# Mutations in a minibinder against a DNA-binding transcriptional regulator

A tryptophan on an arginine-rich helical stretch marked the binding site on this target, a DNA-binding transcriptional regulator from Actinomycetota. The site also took in a patch of small threonine and alanine side chains and a neighbouring run of proline, tyrosine and leucine. All structures and binding effects described here were predicted by a model, and none was measured experimentally.

Target sequence: MDDAYRSDWWTPELQDLLETIVRLRSPEEARRFFRDLCTPSELEAMAHRWEVVKLLEEGLPYLEIAQRAQASTATVTRVAHWLRRGEGGYRLALDRRKRRPAPSA

Starting binder, 81 residues: SQRARDKALLEETNLAIVIHHHMVVKGVDTIEDKVRIFNKLTGNKKILRILRARHPDDPEMQEMIQINRILADDLQEKLLQ

Modelled complex:
């Protein structure tokens, strides 16, 4: 990684973890790994943030998103900011989700 | 404590800005409403500046303060269009 301004949060330990995550080959493998790695509340918080991302893509008002995702307006604001001005990771994930293969009709 | 009270104030300021985001996105039709909302956002930014000065060593709070200031600036710019 070449981003010197991001090195405070970007560590060799984090890089190793992310490389391990990308080698998981199924939702079942991801479920097992993340459940071992995270507490239930950590998983819940991550799932709520992902729900916020999806609801923001639908164009819903922030107050409504907070209610539906069971998140604070501070959380919705933070996720919205990172969706617009962050590393592009949420956008990448949203785009790949749209291109998920549908069964041949 | 002062930190807990200021976290609550930050949350109140965030909620106020979020409410105005919805109104601005829907479209604000009158000059009177645009001025009113613009001035409310200016007041919210003054609160954020105070909180920034009081908590220089709280990175989580500083991040939310900056995010709220950016959102308020974006809304004020949209009101001027």

The binder met the target with two helices. On helix 1, Asn14 hydrogen-bonded to the target's small residues, while Val18, His21 and His22 lay along target Pro61, Tyr62 and Leu63. On helix 3, Met64, Ile67 and Ile70 formed a nonpolar strip between Glu63 and Asp74, both paired with target arginines. This design served as the first lead.

## Asn14Glu

Predicted binding was greatly reduced by Asn14Glu. In the current lead, this asparagine hydrogen-bonded to target Thr73 and Thr77 and to the backbone of Ala74, against which it also rested. With glutamate, the model could not place the binder reliably. An amide can donate hydrogen bonds and a carboxylate cannot, which may have mattered along with the added length and charge.

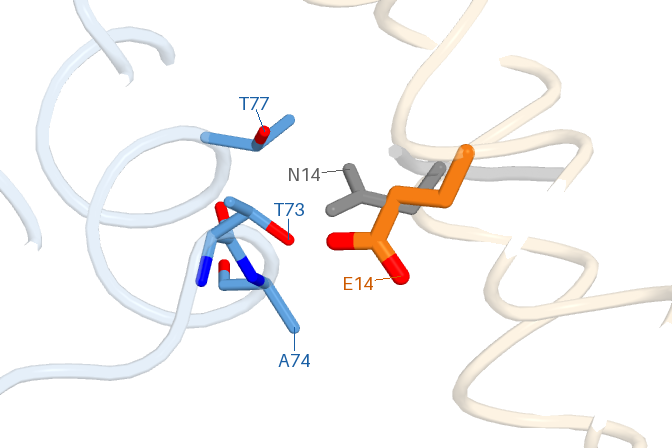
Asn14Glu, with the old side chain in gray, the new one in orange, and target Thr73, Ala74 and Thr77 in blue. The close-ups each come from a single predicted structure, whose polar contacts are dashed; the text counts only contacts that most of the models share.

## Asn14Thr

The Asn14Thr variant was far less likely to bind, by the model, and had no dependable binding geometry. Threonine is neutral and polar, but it is shorter and branches near the backbone. Its hydroxyl probably could not span target Thr73, Ala74 and Thr77 as the amide had.

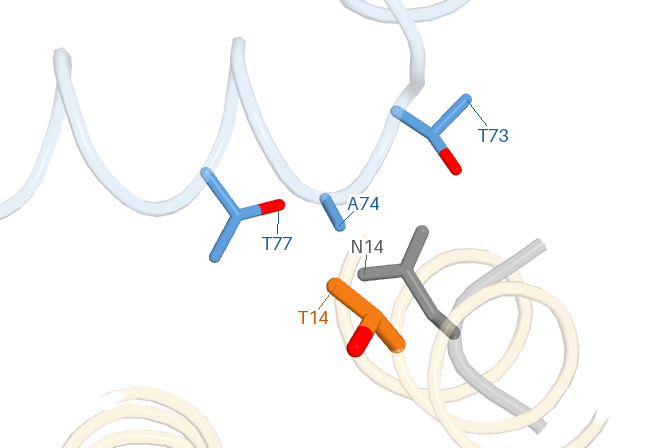
Asn14Thr beside target Thr73, Ala74 and Thr77.

## Asp74Pro

On helix 3, Asp74Pro sharply reduced predicted binding. The binder's aspartate had formed salt bridges with target Arg84 and Arg85, and no convincing complex emerged with proline. Proline both removes the charge and tends to break helices, so the two possible causes could not be separated.

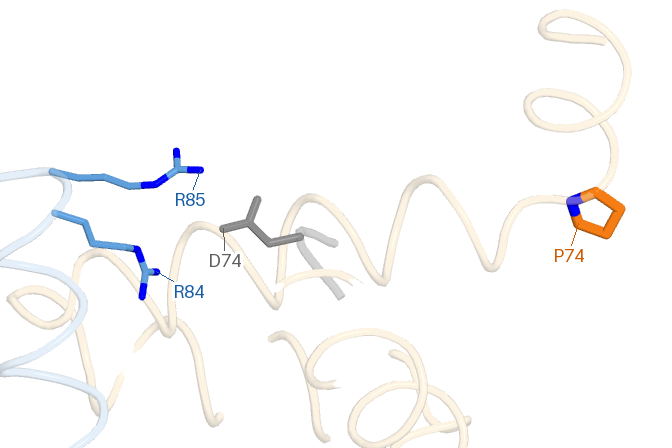
Asp74Pro laid onto the current lead's pose, with target Arg84 and Arg85.

## Glu63Arg

Glu63Arg made binding much less likely in the model. The binder's glutamate had made a salt bridge to target Arg78 and a hydrogen bond to Trp82, whereas the arginine variant found no clear position on the target. Losing those partners, perhaps compounded by repulsion from Arg78, was a plausible cause.

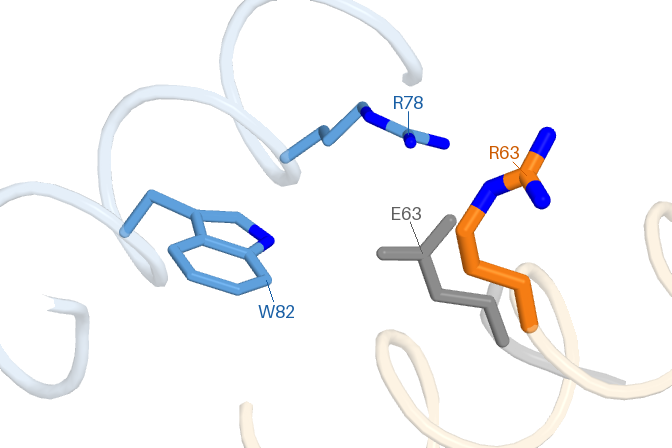
Glu63Arg superimposed on the current lead's pose, near target Arg78 and Trp82.

## Ile67Asn

Predicted binding fell steeply with Ile67Asn. From the middle of helix 3's nonpolar strip, isoleucine had touched target Thr77, Arg78 and His81, of which asparagine kept only His81. Binder Met64 also lost target Ala74, although binder Glu63 gained packing against Arg78. Even polar target residues offer carbon surfaces, and these appeared to prefer a hydrophobic partner.

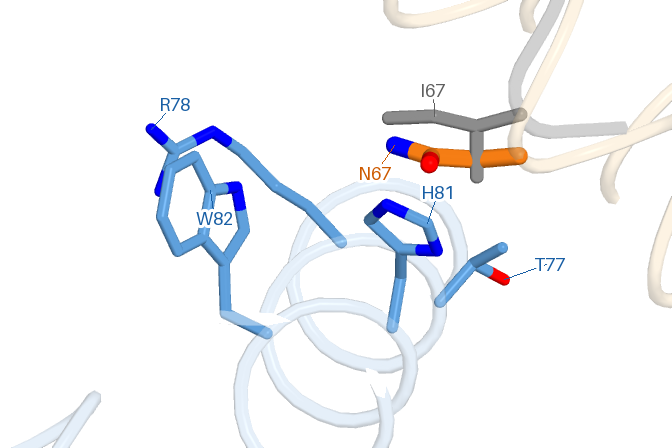
Ile67Asn among target Thr77, Arg78, His81 and Trp82.

## Asn14Arg

With Asn14Arg, the design was far less likely to bind, by the model. The complex became too uncertain to assign contacts. A long, charged arginine was presumably a poor fit where the compact asparagine had bonded to target Thr73, Ala74 and Thr77.

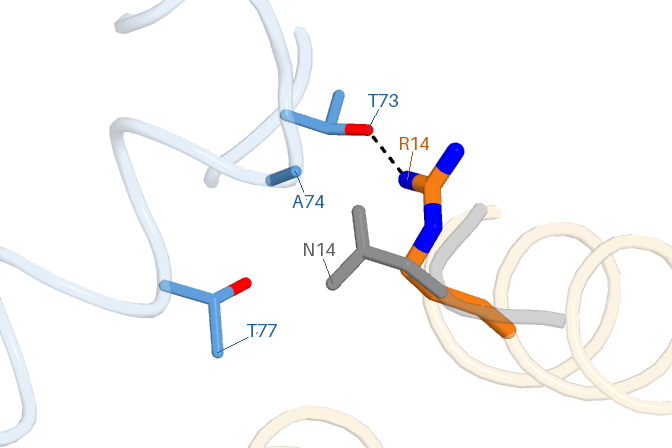
Asn14Arg with target Thr73, Ala74 and Thr77.

## Glu63Gly

Glu63Gly caused a large drop in predicted binding. Glycine has no side chain to offer target Arg78 or Trp82, and the binder's placement was unresolved. This suggested that repulsion was not the whole explanation for Glu63Arg, though glycine may also have loosened helix 3.

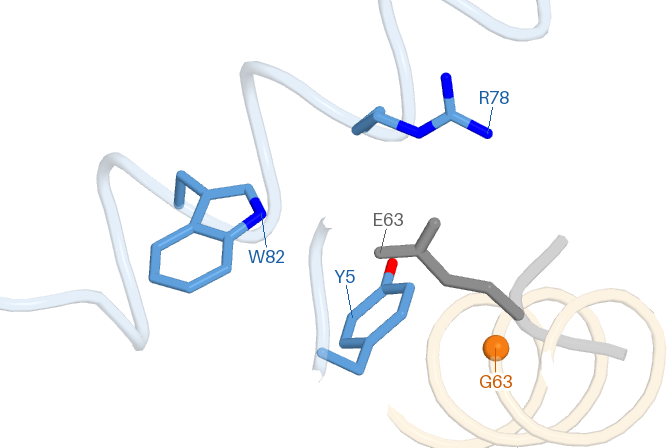
Glu63Gly with target Tyr5, Arg78 and Trp82.

## Val18Leu

Val18Leu reduced predicted binding. Leucine touched the same target residues as valine, namely Tyr62, Leu63 and Thr73, but the binder shifted. Binder Val25 and Lys26 reached target Pro61, and binder Ile67 reached Ala74. Meanwhile, binder Asn14 lost its hydrogen bonds to Thr73 and the Ala74 backbone, along with its packing on Ala74. The extra bulk seemed to displace helix 1, at a cost the new contacts did not repay.

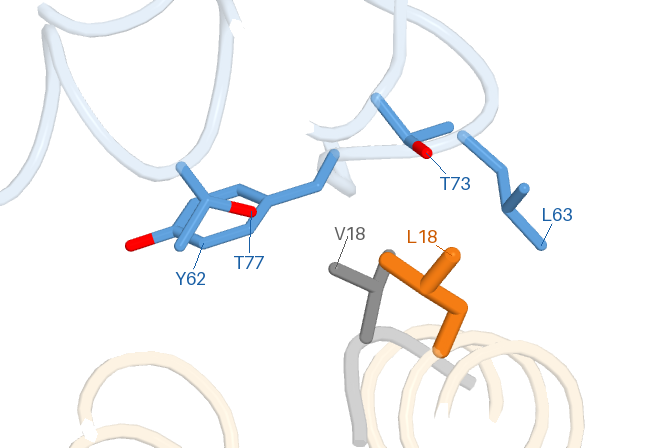
Val18Leu with target Tyr62, Leu63, Thr73 and Thr77.

## Val18Thr

The model rated Val18Thr much less likely to bind. Threonine kept target Tyr62 but lost Leu63 and Thr73. Although binder Leu15 picked up Thr73, His21 came away from Tyr62, and both Ile70 and Asp74 lost target Arg85. Threonine is nearly valine's shape, with a hydroxyl replacing a methyl, so this spot apparently required nonpolar character as well as modest size.

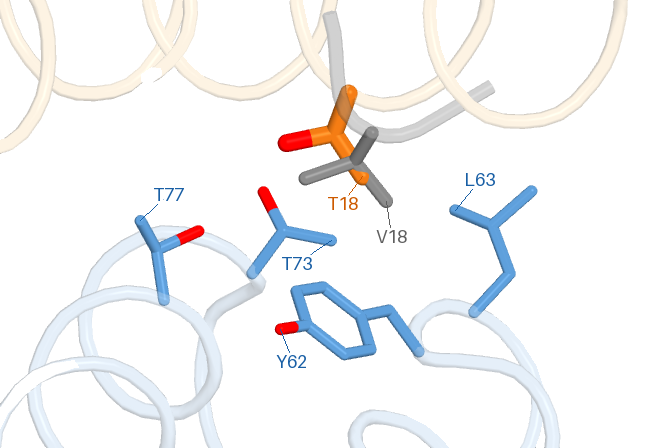
Val18Thr with target Tyr62, Leu63, Thr73 and Thr77.

## Asn14Gln

Predicted binding was strongly reduced by Asn14Gln. Glutamine still hydrogen-bonded to target Thr73 and Thr77 and lay against Thr73 and Ala74, but the bond to the Ala74 backbone was gone. Since the amide was retained and only a methylene added, exact reach looked important, a reading consistent with the glutamate, threonine and arginine variants.

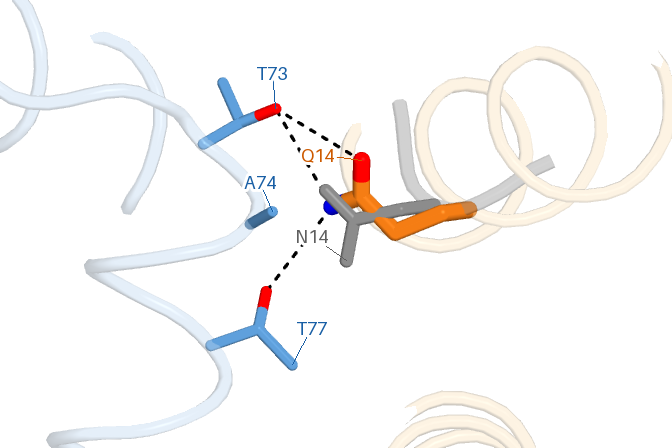
Asn14Gln beside target Thr73, Ala74 and Thr77.

## His21Gln

His21Gln improved predicted binding, and the variant became the current lead. Histidine on helix 1 had simply rested against target Tyr62. Glutamine kept that contact and added a hydrogen bond to the tyrosine's backbone, while binder Leu71 also came to touch Tyr62. The flexible amide probably reached a backbone group that the rigid ring could not.

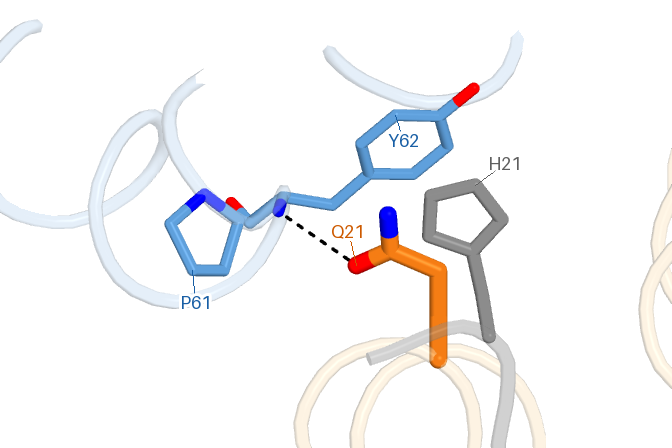
His21Gln next to target Pro61 and Tyr62.

## Met64Phe

Added on top of His21Gln, Met64Phe made the design more likely to bind, by the model, and was carried forward in the current lead. Methionine had lain against target Ala74 and Arg78, and phenylalanine extended this to Thr77. In exchange, binder Asn14 lost its packing on Ala74, Glu63 its salt bridge to Arg78, and Ile67 its contact with Arg78. A broad ring covering small target side chains may have outweighed those losses.

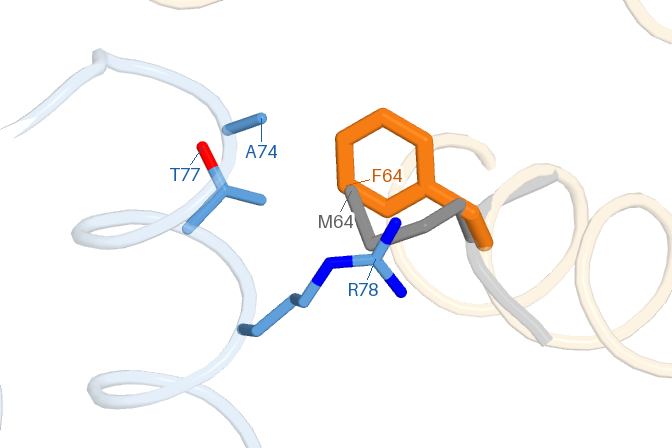
Met64Phe with target Ala74, Thr77 and Arg78.

## His22Ser

His22Ser left predicted binding about the same and was not kept. The binder's histidine had leaned on target Pro61, whereas serine touched Leu63 and hydrogen-bonded to its backbone. The exchange appeared to be roughly even.

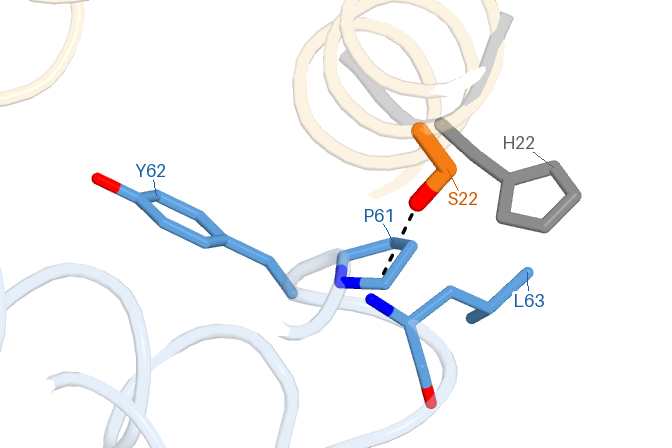
His22Ser near target Pro61, Tyr62 and Leu63.

## Ala8Lys

The model found Ala8Lys about as likely to bind as the current lead, which stayed in place. Neither side chain at this helix 1 position made lasting contact with the target, so the added charge probably had little to act on.

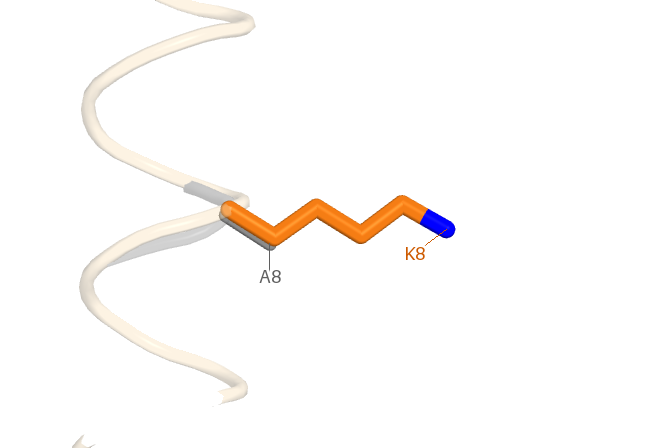
Ala8Lys, with no target residue close enough to be drawn.

## Asn68Tyr

A large reduction in predicted binding followed Asn68Tyr. The asparagine on helix 3 had only grazed target Thr77, yet with tyrosine the model settled on no reliable complex. The ring may have been too large for the space, although no contacts were available to confirm a clash.

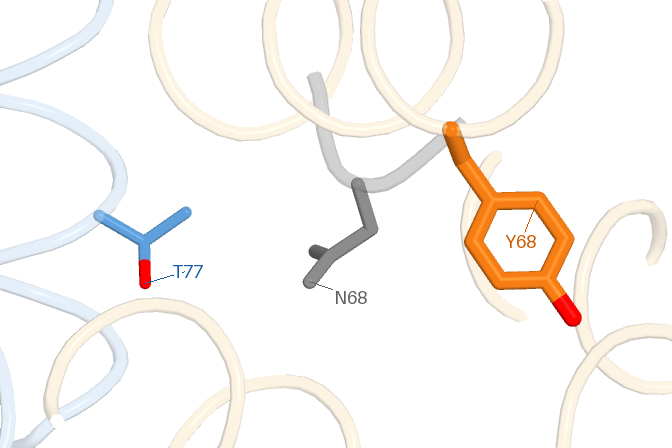
Asn68Tyr laid onto the current lead's pose, with target Thr77.

## Arg49Glu

Predicted binding was essentially unchanged by Arg49Glu, and the mutation was not adopted. This helix 2 position had no persistent target contact with either charge, which likely explained the indifference.

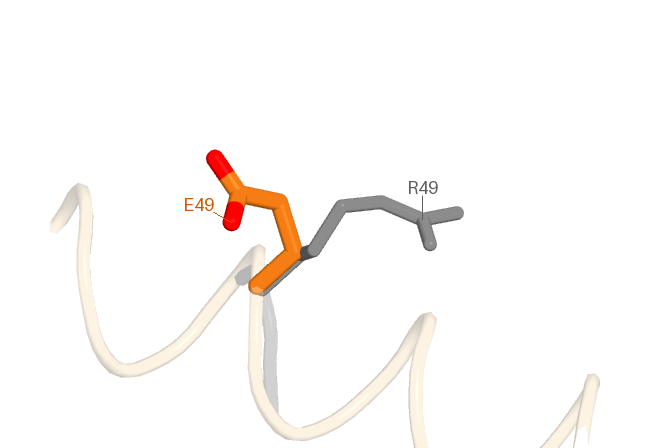
Arg49Glu, with no target residue near enough to be shown.

## The design with His21Gln and Met64Phe

The best design overall carried His21Gln and Met64Phe. It was more likely to bind than the starting design, by the model, and its interface was predicted with confidence.

Final binder: SQRARDKALLEETNLAIVIHQHMVVKGVDTIEDKVRIFNKLTGNKKILRILRARHPDDPEMQEFIQINRILADDLQEKLLQ

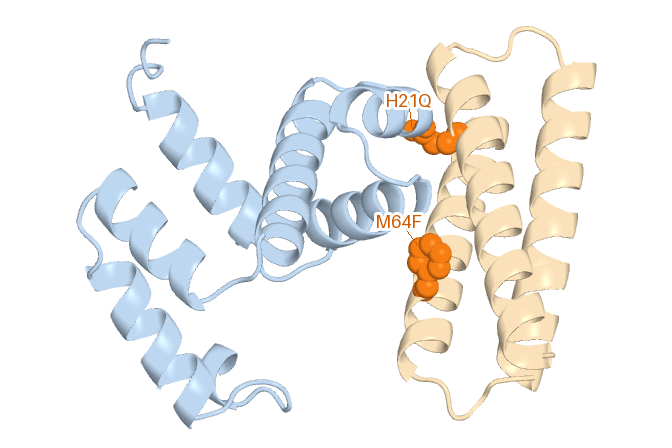
The whole final complex, with the target in pale blue, the binder in pale orange, and the side chains changed by His21Gln and Met64Phe as orange spheres.

## What the predictions favored

On binder helix 1, the predictions favored a precise fit. Position 14 called for asparagine, bonded to target Thr73, Thr77 and the Ala74 backbone, and position 18 for a small, nonpolar valine against Tyr62, Leu63 and Thr73. Glutamine at 21 reached the Tyr62 backbone, while 22 accepted histidine or serine.

On binder helix 3, they favored a hydrophobic middle with acidic ends: phenylalanine at 64 over target Ala74, Thr77 and Arg78, isoleucine at 67 against Thr77 and His81, and aspartate at 74 facing Arg84 and Arg85, though that aspartate was compared only with proline. Binder Ile70 and Leu71 added packing but were never varied. Glutamate was preferred at 63, with the caveat that it was tested before Met64Phe and was not among the final design's contacts.

Charge changes away from the interface, at binder positions 8 and 49, made little predicted difference. The changes to avoid were replacing Asn14, adding polarity at 18 or 67, adding bulk at 18 or 68, placing arginine or glycine at 63, and putting proline at 74.